Substitutions in a minibinder against a DUF3168 protein

The target is a DUF3168 domain-containing protein from Hyphomicrobiales, or possibly one domain of it: MSALALQKAMGARLAGFPAVTDLVPPANIVDAHGRPARFPSVILGDGQEVAADLTFERRHVTVFVDLHVWDRSPSFTSTKAIAGAIRAALHGDDLVLDEGRLLDLKHAGTRYLRDPDGQTAHAVVTIEALVEETRP

The starting binder is a helical design of 65 residues: SVRDRLDDDFAEAYRQARREAYARGYDDFDPREIARALREALESLDEPDASTRRAYREAIERLLR

Folding the sequences together gives this model.
């Protein structure tokens, strides 16, 4: 369950990382779907697992996780600041997973989306991880 | 076991290569850095048998392909 273990570890890291929590209340960093009720927020979105082309005894999986940043703002200034803090928090290999071993964690890309009414800014921050799975 | 040790050495080599690339300001790194670290790990083993040497060399070959 590499994506679940990674998502849990990422959520805990964001909620404890001052550069993130100075911008986003920890209570607004949630594992949910859809538009948030509170702003600013970070919603840990769906992940995608892709088998890594590595031929070692333990299975390796590349996991892509989308983090959805939302704020009530007519510009992307706050969502860009939050995305930058997320990237700083989710860098390198120092997350401890409940199962499996994280080998790499990096930013794969960020895109900014405009709400048609001009009142809500939305960013999708994609994080890419290489995870070594524990076998039962 | 030899295979558990190899997997652990690979994980450490990968992490080390990523840390070194990040310290130099790079987002990516050359798989030859991992291969070098695995060669060093093999050389640090105390009298490895032929099966152990073959496992490390095969892993290195796969990384460089």

The site spans the target's strands and neighbouring loops. It mixes hydrophobic residues such as Leu54, Phe56, Leu103 and Leu130 with charged ones such as Glu57, Arg58, Asp93, Arg101 and Asp104. The starting binder lays its first helix across this surface, while its third helix reaches the target's Thr55 and Phe56. Every structure and binding outcome here is computed, and none is measured. Each step makes one or more substitutions in the running best, initially the starting design, and is compared with it.

1. Which direction does predicted binding move with Asp7Glu? The binder's Asp7, in the first helix, rests against the target's Phe56, Glu57 and Arg58, hydrogen-bonds to the backbone of the last two and forms a salt bridge with Arg58. Binding is predicted to move downward, and the variant has no reliable placement on the target. Glutamate keeps the charge but is one methylene longer, which probably carries the carboxylate past its backbone partners. Asp7 stays.

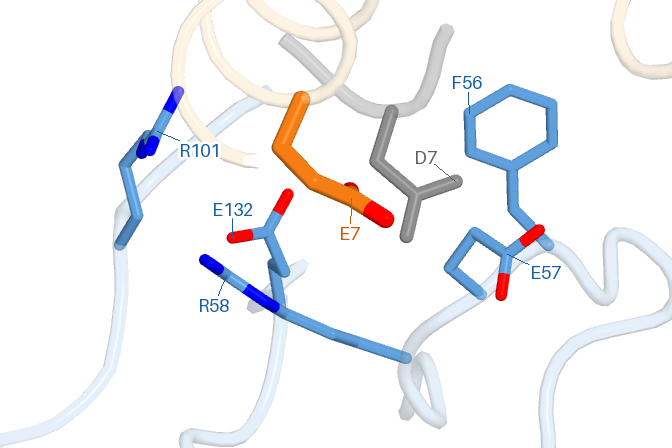
Asp7Glu is shown near the target's Phe56, Glu57 and Arg58, with the old side chain gray, the new one orange and target residues blue. Throughout, dashed lines are the polar contacts of just the one model drawn; the text goes by what most predictions agree on, which may be fewer bonds.

2. Can the Tyr14Val variant out-bind the running best? Tyr14, midway along the first helix, lies on the target's Leu103, Asp104 and Leu130. No, it is predicted to fall short, and how it would dock is uncertain. Valine is probably too short to cover the leucines as the ring does, and its branched shape is less suited to a helix. The tyrosine is kept.

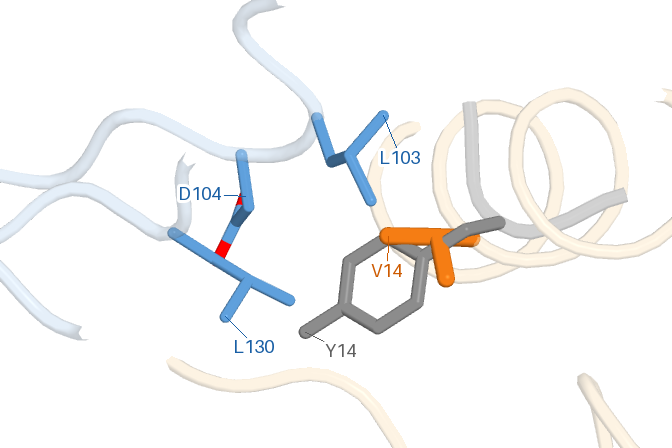
Tyr14Val is shown with the target's Leu103, Asp104 and Leu130.

3. What does Arg3Leu + Asp4Arg + Glu47Tyr do to the interaction? Early in the first helix, Arg3 lies against the target's Glu57 and pairs with its charge, while Asp4 pairs with the target's Arg58. Glu47, in a binder loop, has no lasting contact. The set is predicted to loosen the interaction and yields no trustworthy arrangement. Losing the salt bridges and placing a positive charge near Arg58 could explain this, though no single substitution can be blamed. All are discarded.

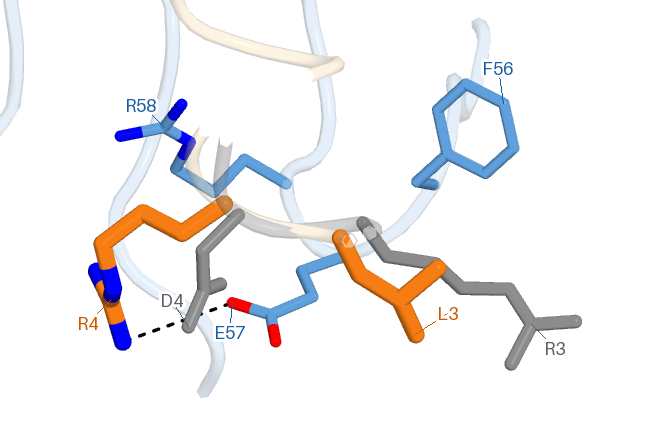
Arg3Leu and Asp4Arg are shown beside the target's Phe56, Glu57 and Arg58.

4. Is binding stronger or weaker with Asp4Arg + Tyr14Phe + Glu47Pro? The binder's Asp4 pairs with the target's Arg58, Tyr14 covers the target's Leu103, Asp104 and Leu130, and Glu47 makes no regular contact. Weaker, by prediction, with the docking left unresolved. The charge reversal at position 4 is again a suspect, but the missing hydroxyl or the loop proline could also matter. This does not show whether phenylalanine alone would serve, and the starting design remains the running best.

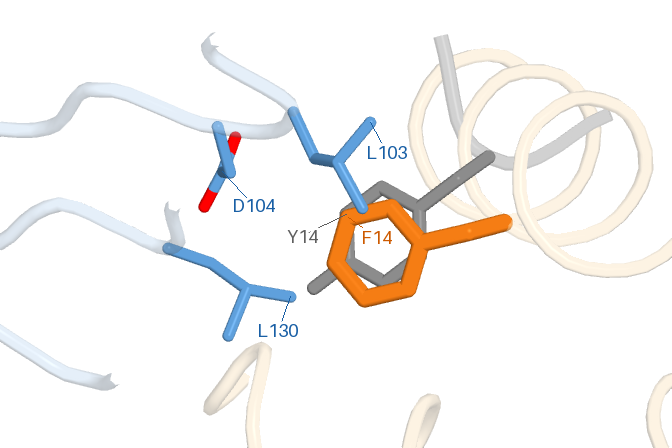
Tyr14Phe is shown against the target's Leu103, Asp104 and Leu130.

5. What is the expected effect of Phe10Leu + Arg18Lys + Tyr26Val? In the first helix, Phe10 touches the target's Leu54, Phe56, His60 and Leu103, and Arg18 lies against the target's Asp104 in a salt bridge. Tyr26, in the following loop, has no persistent contact. The set is expected to enhance binding and becomes the running best. Leu10 retains only Phe56 and His60, Lys18 rests on Asp93 and Asp104, and Val26 grazes the target's His91.

Elsewhere, the binder's Asp27 now meets the target's Lys106 and hydrogen-bonds to the backbone of His107, and the binder's Phe29 settles on Asp104. The binder's Arg15 gives up its packing on the target's Arg101 and its hydrogen bond to the Leu102 backbone. The smaller side chains may let the binder shift and bring its loop onto the target, but the credit belongs to the whole set.

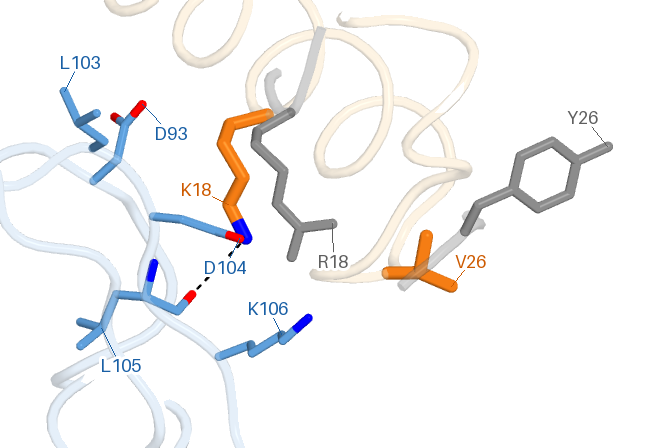
Arg18Lys and Tyr26Val are shown with the target's Asp93, Asp104 and Lys106.

6. Is binding tighter or looser after Lys18Tyr? The binder's Lys18 lies against the target's Asp93 and Asp104. Much looser, according to the prediction, and no dependable complex emerges. This acidic patch accommodates both arginine and lysine, so it probably prefers a flexible, positive side chain to a bulky neutral ring. Lys18 stays.

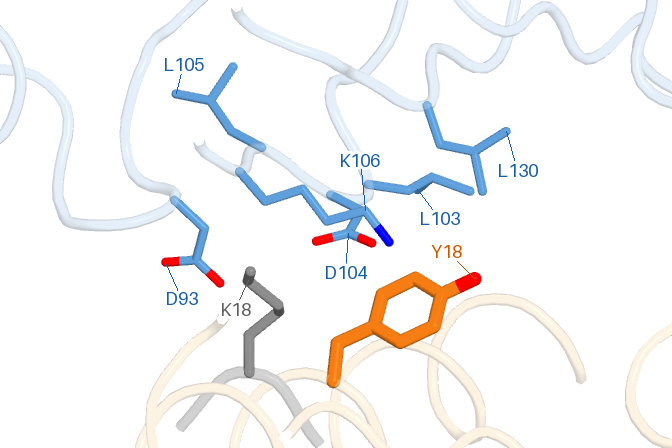
Lys18Tyr, overlaid on the earlier design's pose, is shown near the target's Asp93, Leu103 and Asp104.

7. Which way does Arg3Lys move binding? In the running best, the binder's Arg3 leans on the target's Glu57. Sharply downward, in the prediction, with the binder's position in doubt. Since the charge is preserved, arginine's reach or its flat guanidinium group may be what matters, although this contact hardly explains so large a drop. Arg3 is retained.

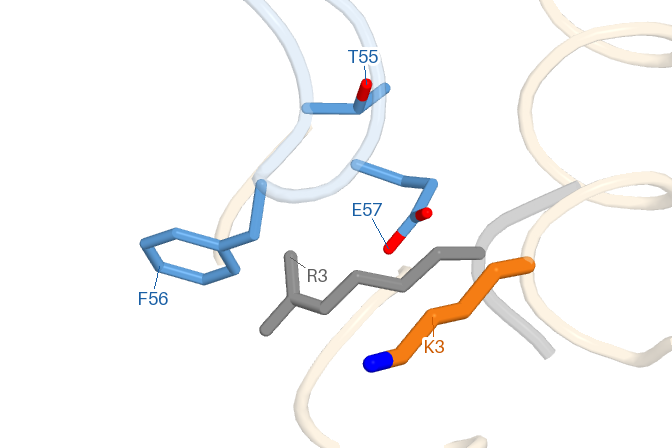
Arg3Lys is shown beside the target's Thr55, Phe56 and Glu57.

8. Can Asp27Gln + Asp28Ser + Arg65His out-bind the running best? In the binder's loop, Asp27 touches the target's Lys106 and hydrogen-bonds to the His107 backbone, and Asp28 forms a salt bridge with Lys106. Arg65, the binder's last residue, pairs with the target's Asp53. No, the variant is predicted to fall far short and cannot be placed with confidence. It plausibly loses charge complementarity at both places, though the shares cannot be separated. The set is dropped.

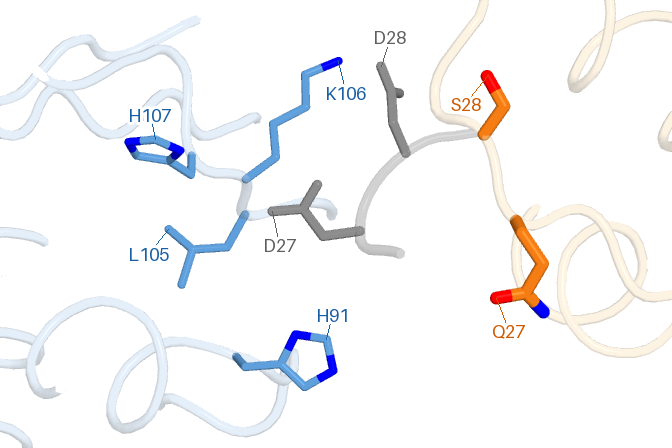
Asp27Gln and Asp28Ser, superimposed on the earlier design's pose, are shown with the target's Leu105, Lys106 and His107.

9. What does Ala11Tyr do to the interaction? The binder's Ala11, in the first helix, sits against the target's Arg101. It is predicted to loosen the interaction greatly, leaving no credible docking. Where a methyl group already reaches the target, a tyrosine ring probably has no room and pushes the helix away. Ala11 stays.

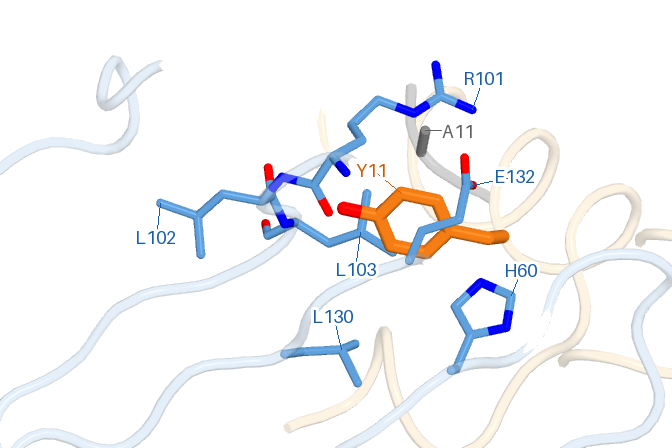
Ala11Tyr, placed on the earlier design's pose, is shown among the target's His60, Arg101, Leu103 and Glu132.

10. Stronger or weaker with Phe29Met? Phe29, in the binder's loop, rests on the target's Asp104. Much weaker, as modelled, and the geometry of the complex is uncertain. Methionine is also hydrophobic, but it is flexible and lacks a flat face. The ring may help shape the loop that presents Asp27 and Asp28, and it is kept.

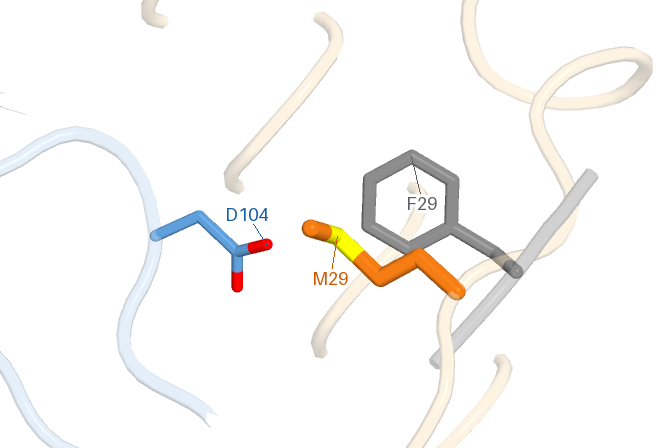
Phe29Met is shown next to the target's Asp104.

11. What effect is expected from Arg65Tyr? The binder's terminal Arg65 forms a salt bridge with the target's Asp53. The substitution is expected to diminish binding. Tyr65 makes no lasting contact with the target, so the likely cost is an ion pair lost with nothing to replace it. The running best is unchanged.

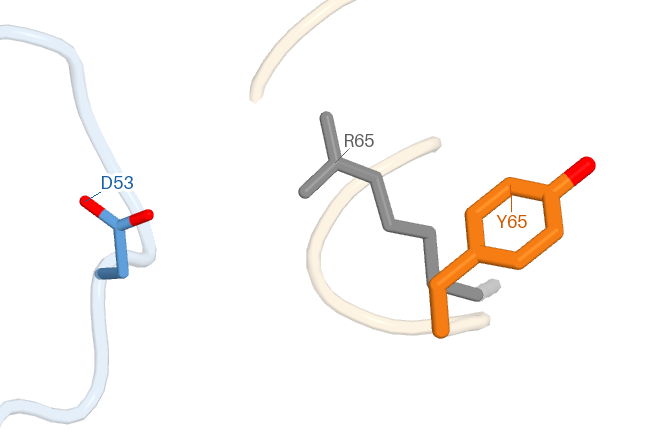
Arg65Tyr is shown with the target's Asp53.

12. Tighter or looser after Asp8Gly + Leu10Glu + Ala11Lys? In the first helix, Asp8 pairs with the target's Arg101, Ala11 touches the same arginine, and Leu10 lies on the target's Phe56 and His60. Far looser, by prediction, with no reliable binding arrangement. Glycine removes a salt bridge and can destabilize a helix, glutamate puts charge into a hydrophobic contact, and lysine brings bulk and like charge toward Arg101. Any of these could contribute, and none is carried forward.

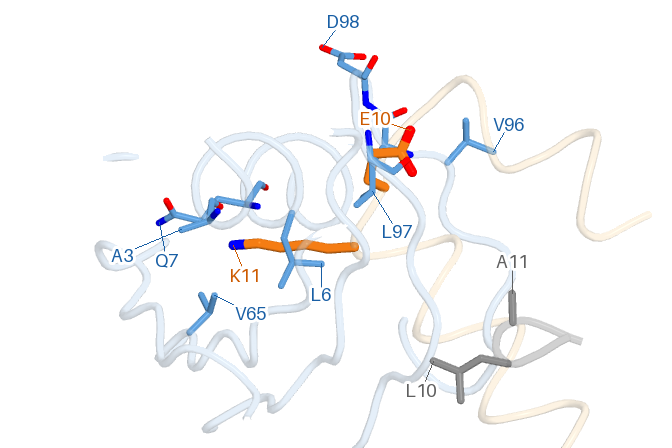
Leu10Glu and Ala11Lys, overlaid on the earlier design's pose, are shown with target residues including Ala3, Leu6, Gln7, Val96 and Asp98.

13. In which direction does binding go with Arg65Leu? The binder's Arg65 is still paired with the target's Asp53. Steeply downward, the prediction says, and the docking is unsettled. Like tyrosine, leucine cannot form the salt bridge, which supports a role for positive charge here. The contacts do not explain why leucine fares worse than tyrosine. Arg65 remains.

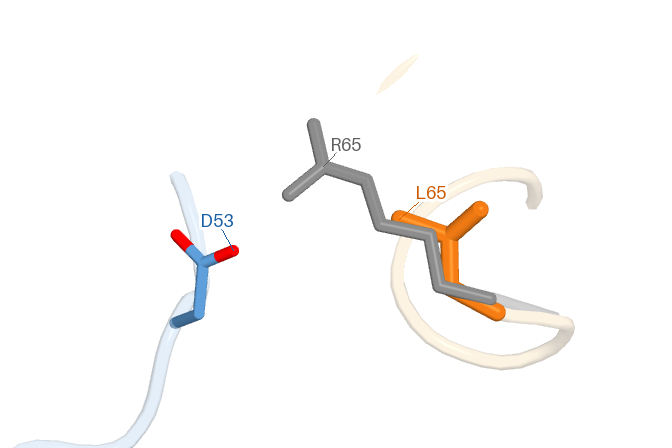
Arg65Leu, superimposed on the earlier design's pose, is shown near the target's Asp53.

14. Can Asp4Glu + Asp8Leu + Ala11Val out-bind the running best? The binder's Asp4 and Asp8 form salt bridges with the target's Arg58 and Arg101 respectively, and Ala11 sits against Arg101. No, it is predicted to fall well short, without a convincing placement. Leucine removes a partner for Arg101 and valine may crowd it, but the individual effects are unknown. The set is not kept.

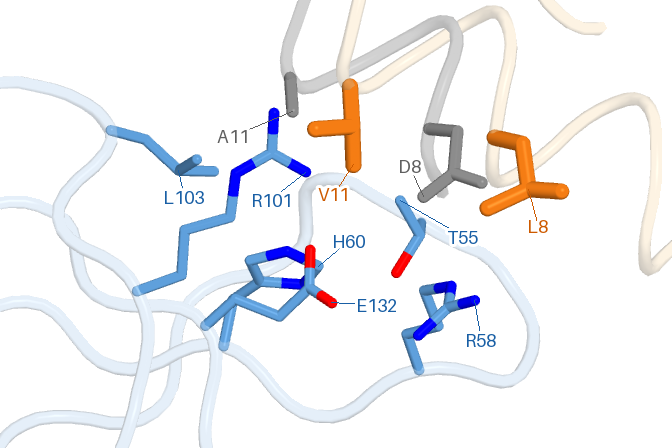
Asp8Leu and Ala11Val are shown near the target's Arg58, His60, Arg101 and Leu103.

15. What does Ala55Leu do to the interaction? The binder's Ala55, in the third helix, has no consistent contact with the target. The substitution is predicted to tighten the interaction and joins the running best. Leu55 just brushes the target's Phe56. It may extend the hydrophobic cover around that ring or steady the helix, but so light a contact explains the gain only in part.

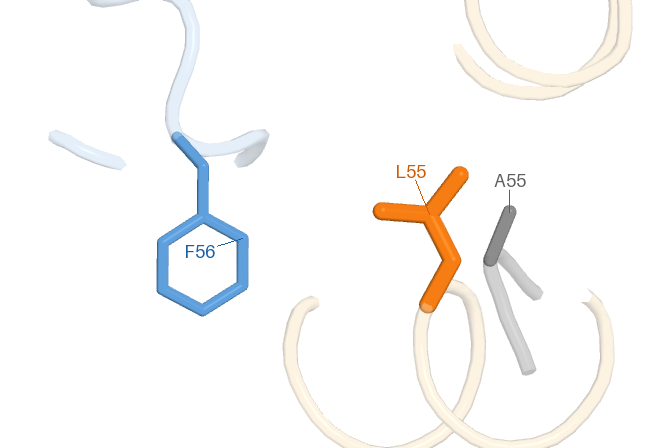
The binder's Ala55Leu is shown beside the target's Phe56.

16. Is the Leu6Arg variant's binding stronger or weaker? The binder's Leu6, in the first helix, makes only glancing contact with the target's Thr55. Far weaker, as computed, with no dependable docked structure. That contact alone does not account for the loss. Arginine may disturb the binder's own packing or sit poorly near the target's Phe56. Leu6 is retained.

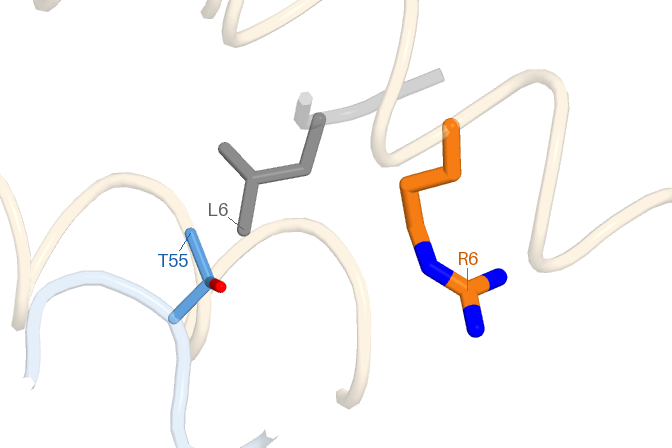
The binder's Leu6Arg, placed on the earlier design's pose, is shown with the target's Thr55.

17. What is the expected effect of Asp4Glu on its own? In the running best, the binder's Asp4 now forms a salt bridge with the target's Arg135. It is expected to enhance binding, and the substitution is carried forward. Glu4 rests against the target's Glu57 despite their like charges, and the binder's Arg3 gains contact with the target's Phe56. Charge pairing does not explain this, but the added packing or glutamate's greater liking for helices might. The result suggests that the loss in step 14 came from its other substitutions.

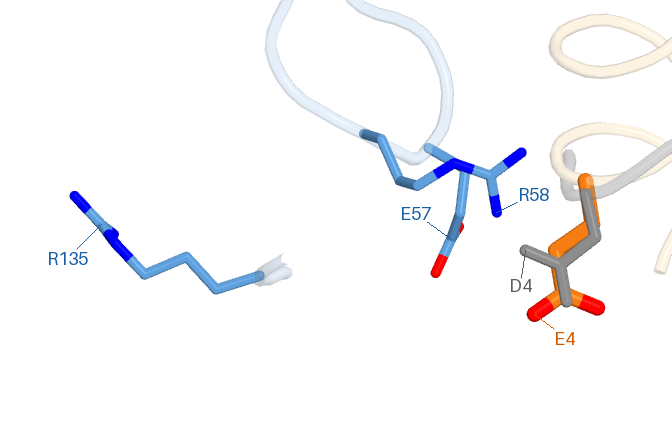
Asp4Glu is shown with the target's Glu57, Arg58 and Arg135.

18. Is binding tighter or looser after Val26Glu? Val26, in the binder's loop, lightly touches the target's His91. Looser, in the prediction. Glu26 makes the same faint contact, so the contacts offer no explanation. Another negative charge beside the binder's Asp27 and Asp28 may unsettle the loop. Val26 stays.

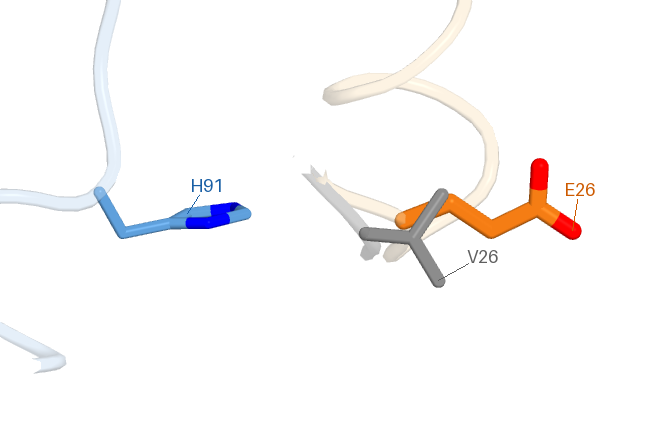
Val26Glu is shown next to the target's His91.

The best design overall comes from step 17 and carries Asp4Glu + Phe10Leu + Arg18Lys + Tyr26Val + Ala55Leu. It is predicted to bind far better than the starting design, with a confidently modelled interface: SVRERLDDDLAEAYRQAKREAYARGVDDFDPREIARALREALESLDEPDASTRRLYREAIERLLR

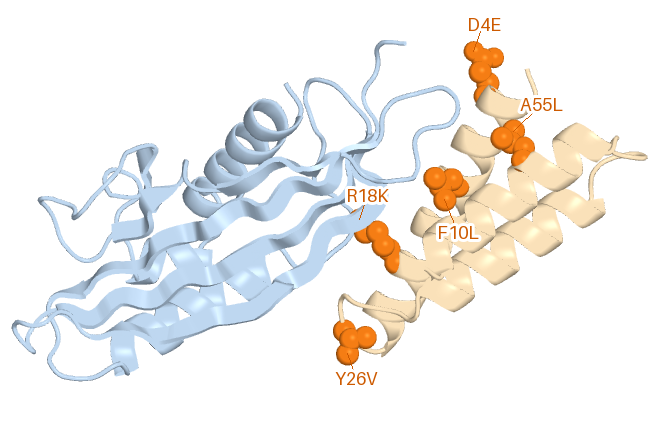
The final complex is shown with the target pale blue, the binder pale orange and the side chains that differ from the start as orange spheres.

What does this target want from a binder? The predictions favor a closely fitted first helix. It needs a short aspartate at position 7 for the target's Arg58 and the backbone of Glu57 and Arg58, a small alanine at 11 against the target's Arg101, and a tyrosine at 14 over the target's Leu103 and Leu130. Arginine at 3 and glutamate at 4 suit the target's Glu57 loop, and a flexible positive residue at 18 suits its Asp104. The binder's Asp8 pairs with Arg58 and Arg101, and its Leu10 meets the target's His60, though neither is tested alone.

Around that helix, the predictions favor hydrophobic cover for the target's Phe56, from the binder's Leu6, Leu55 and Ala59. In the binder's loop they favor Val26, an aromatic ring at 29, and acidic residues at 27 and 28 facing the target's Lys106, although that pair is changed only within a larger set. The binder's Arg62 and Arg65 complement the target's Asp53.

The predictions argue against bulk at binder position 11, charge at 6, an acid at 26, and neutral replacements at 18 or 65. Even similar side chains call for caution, since Asp7Glu, Arg3Lys and Phe29Met each lower predicted binding.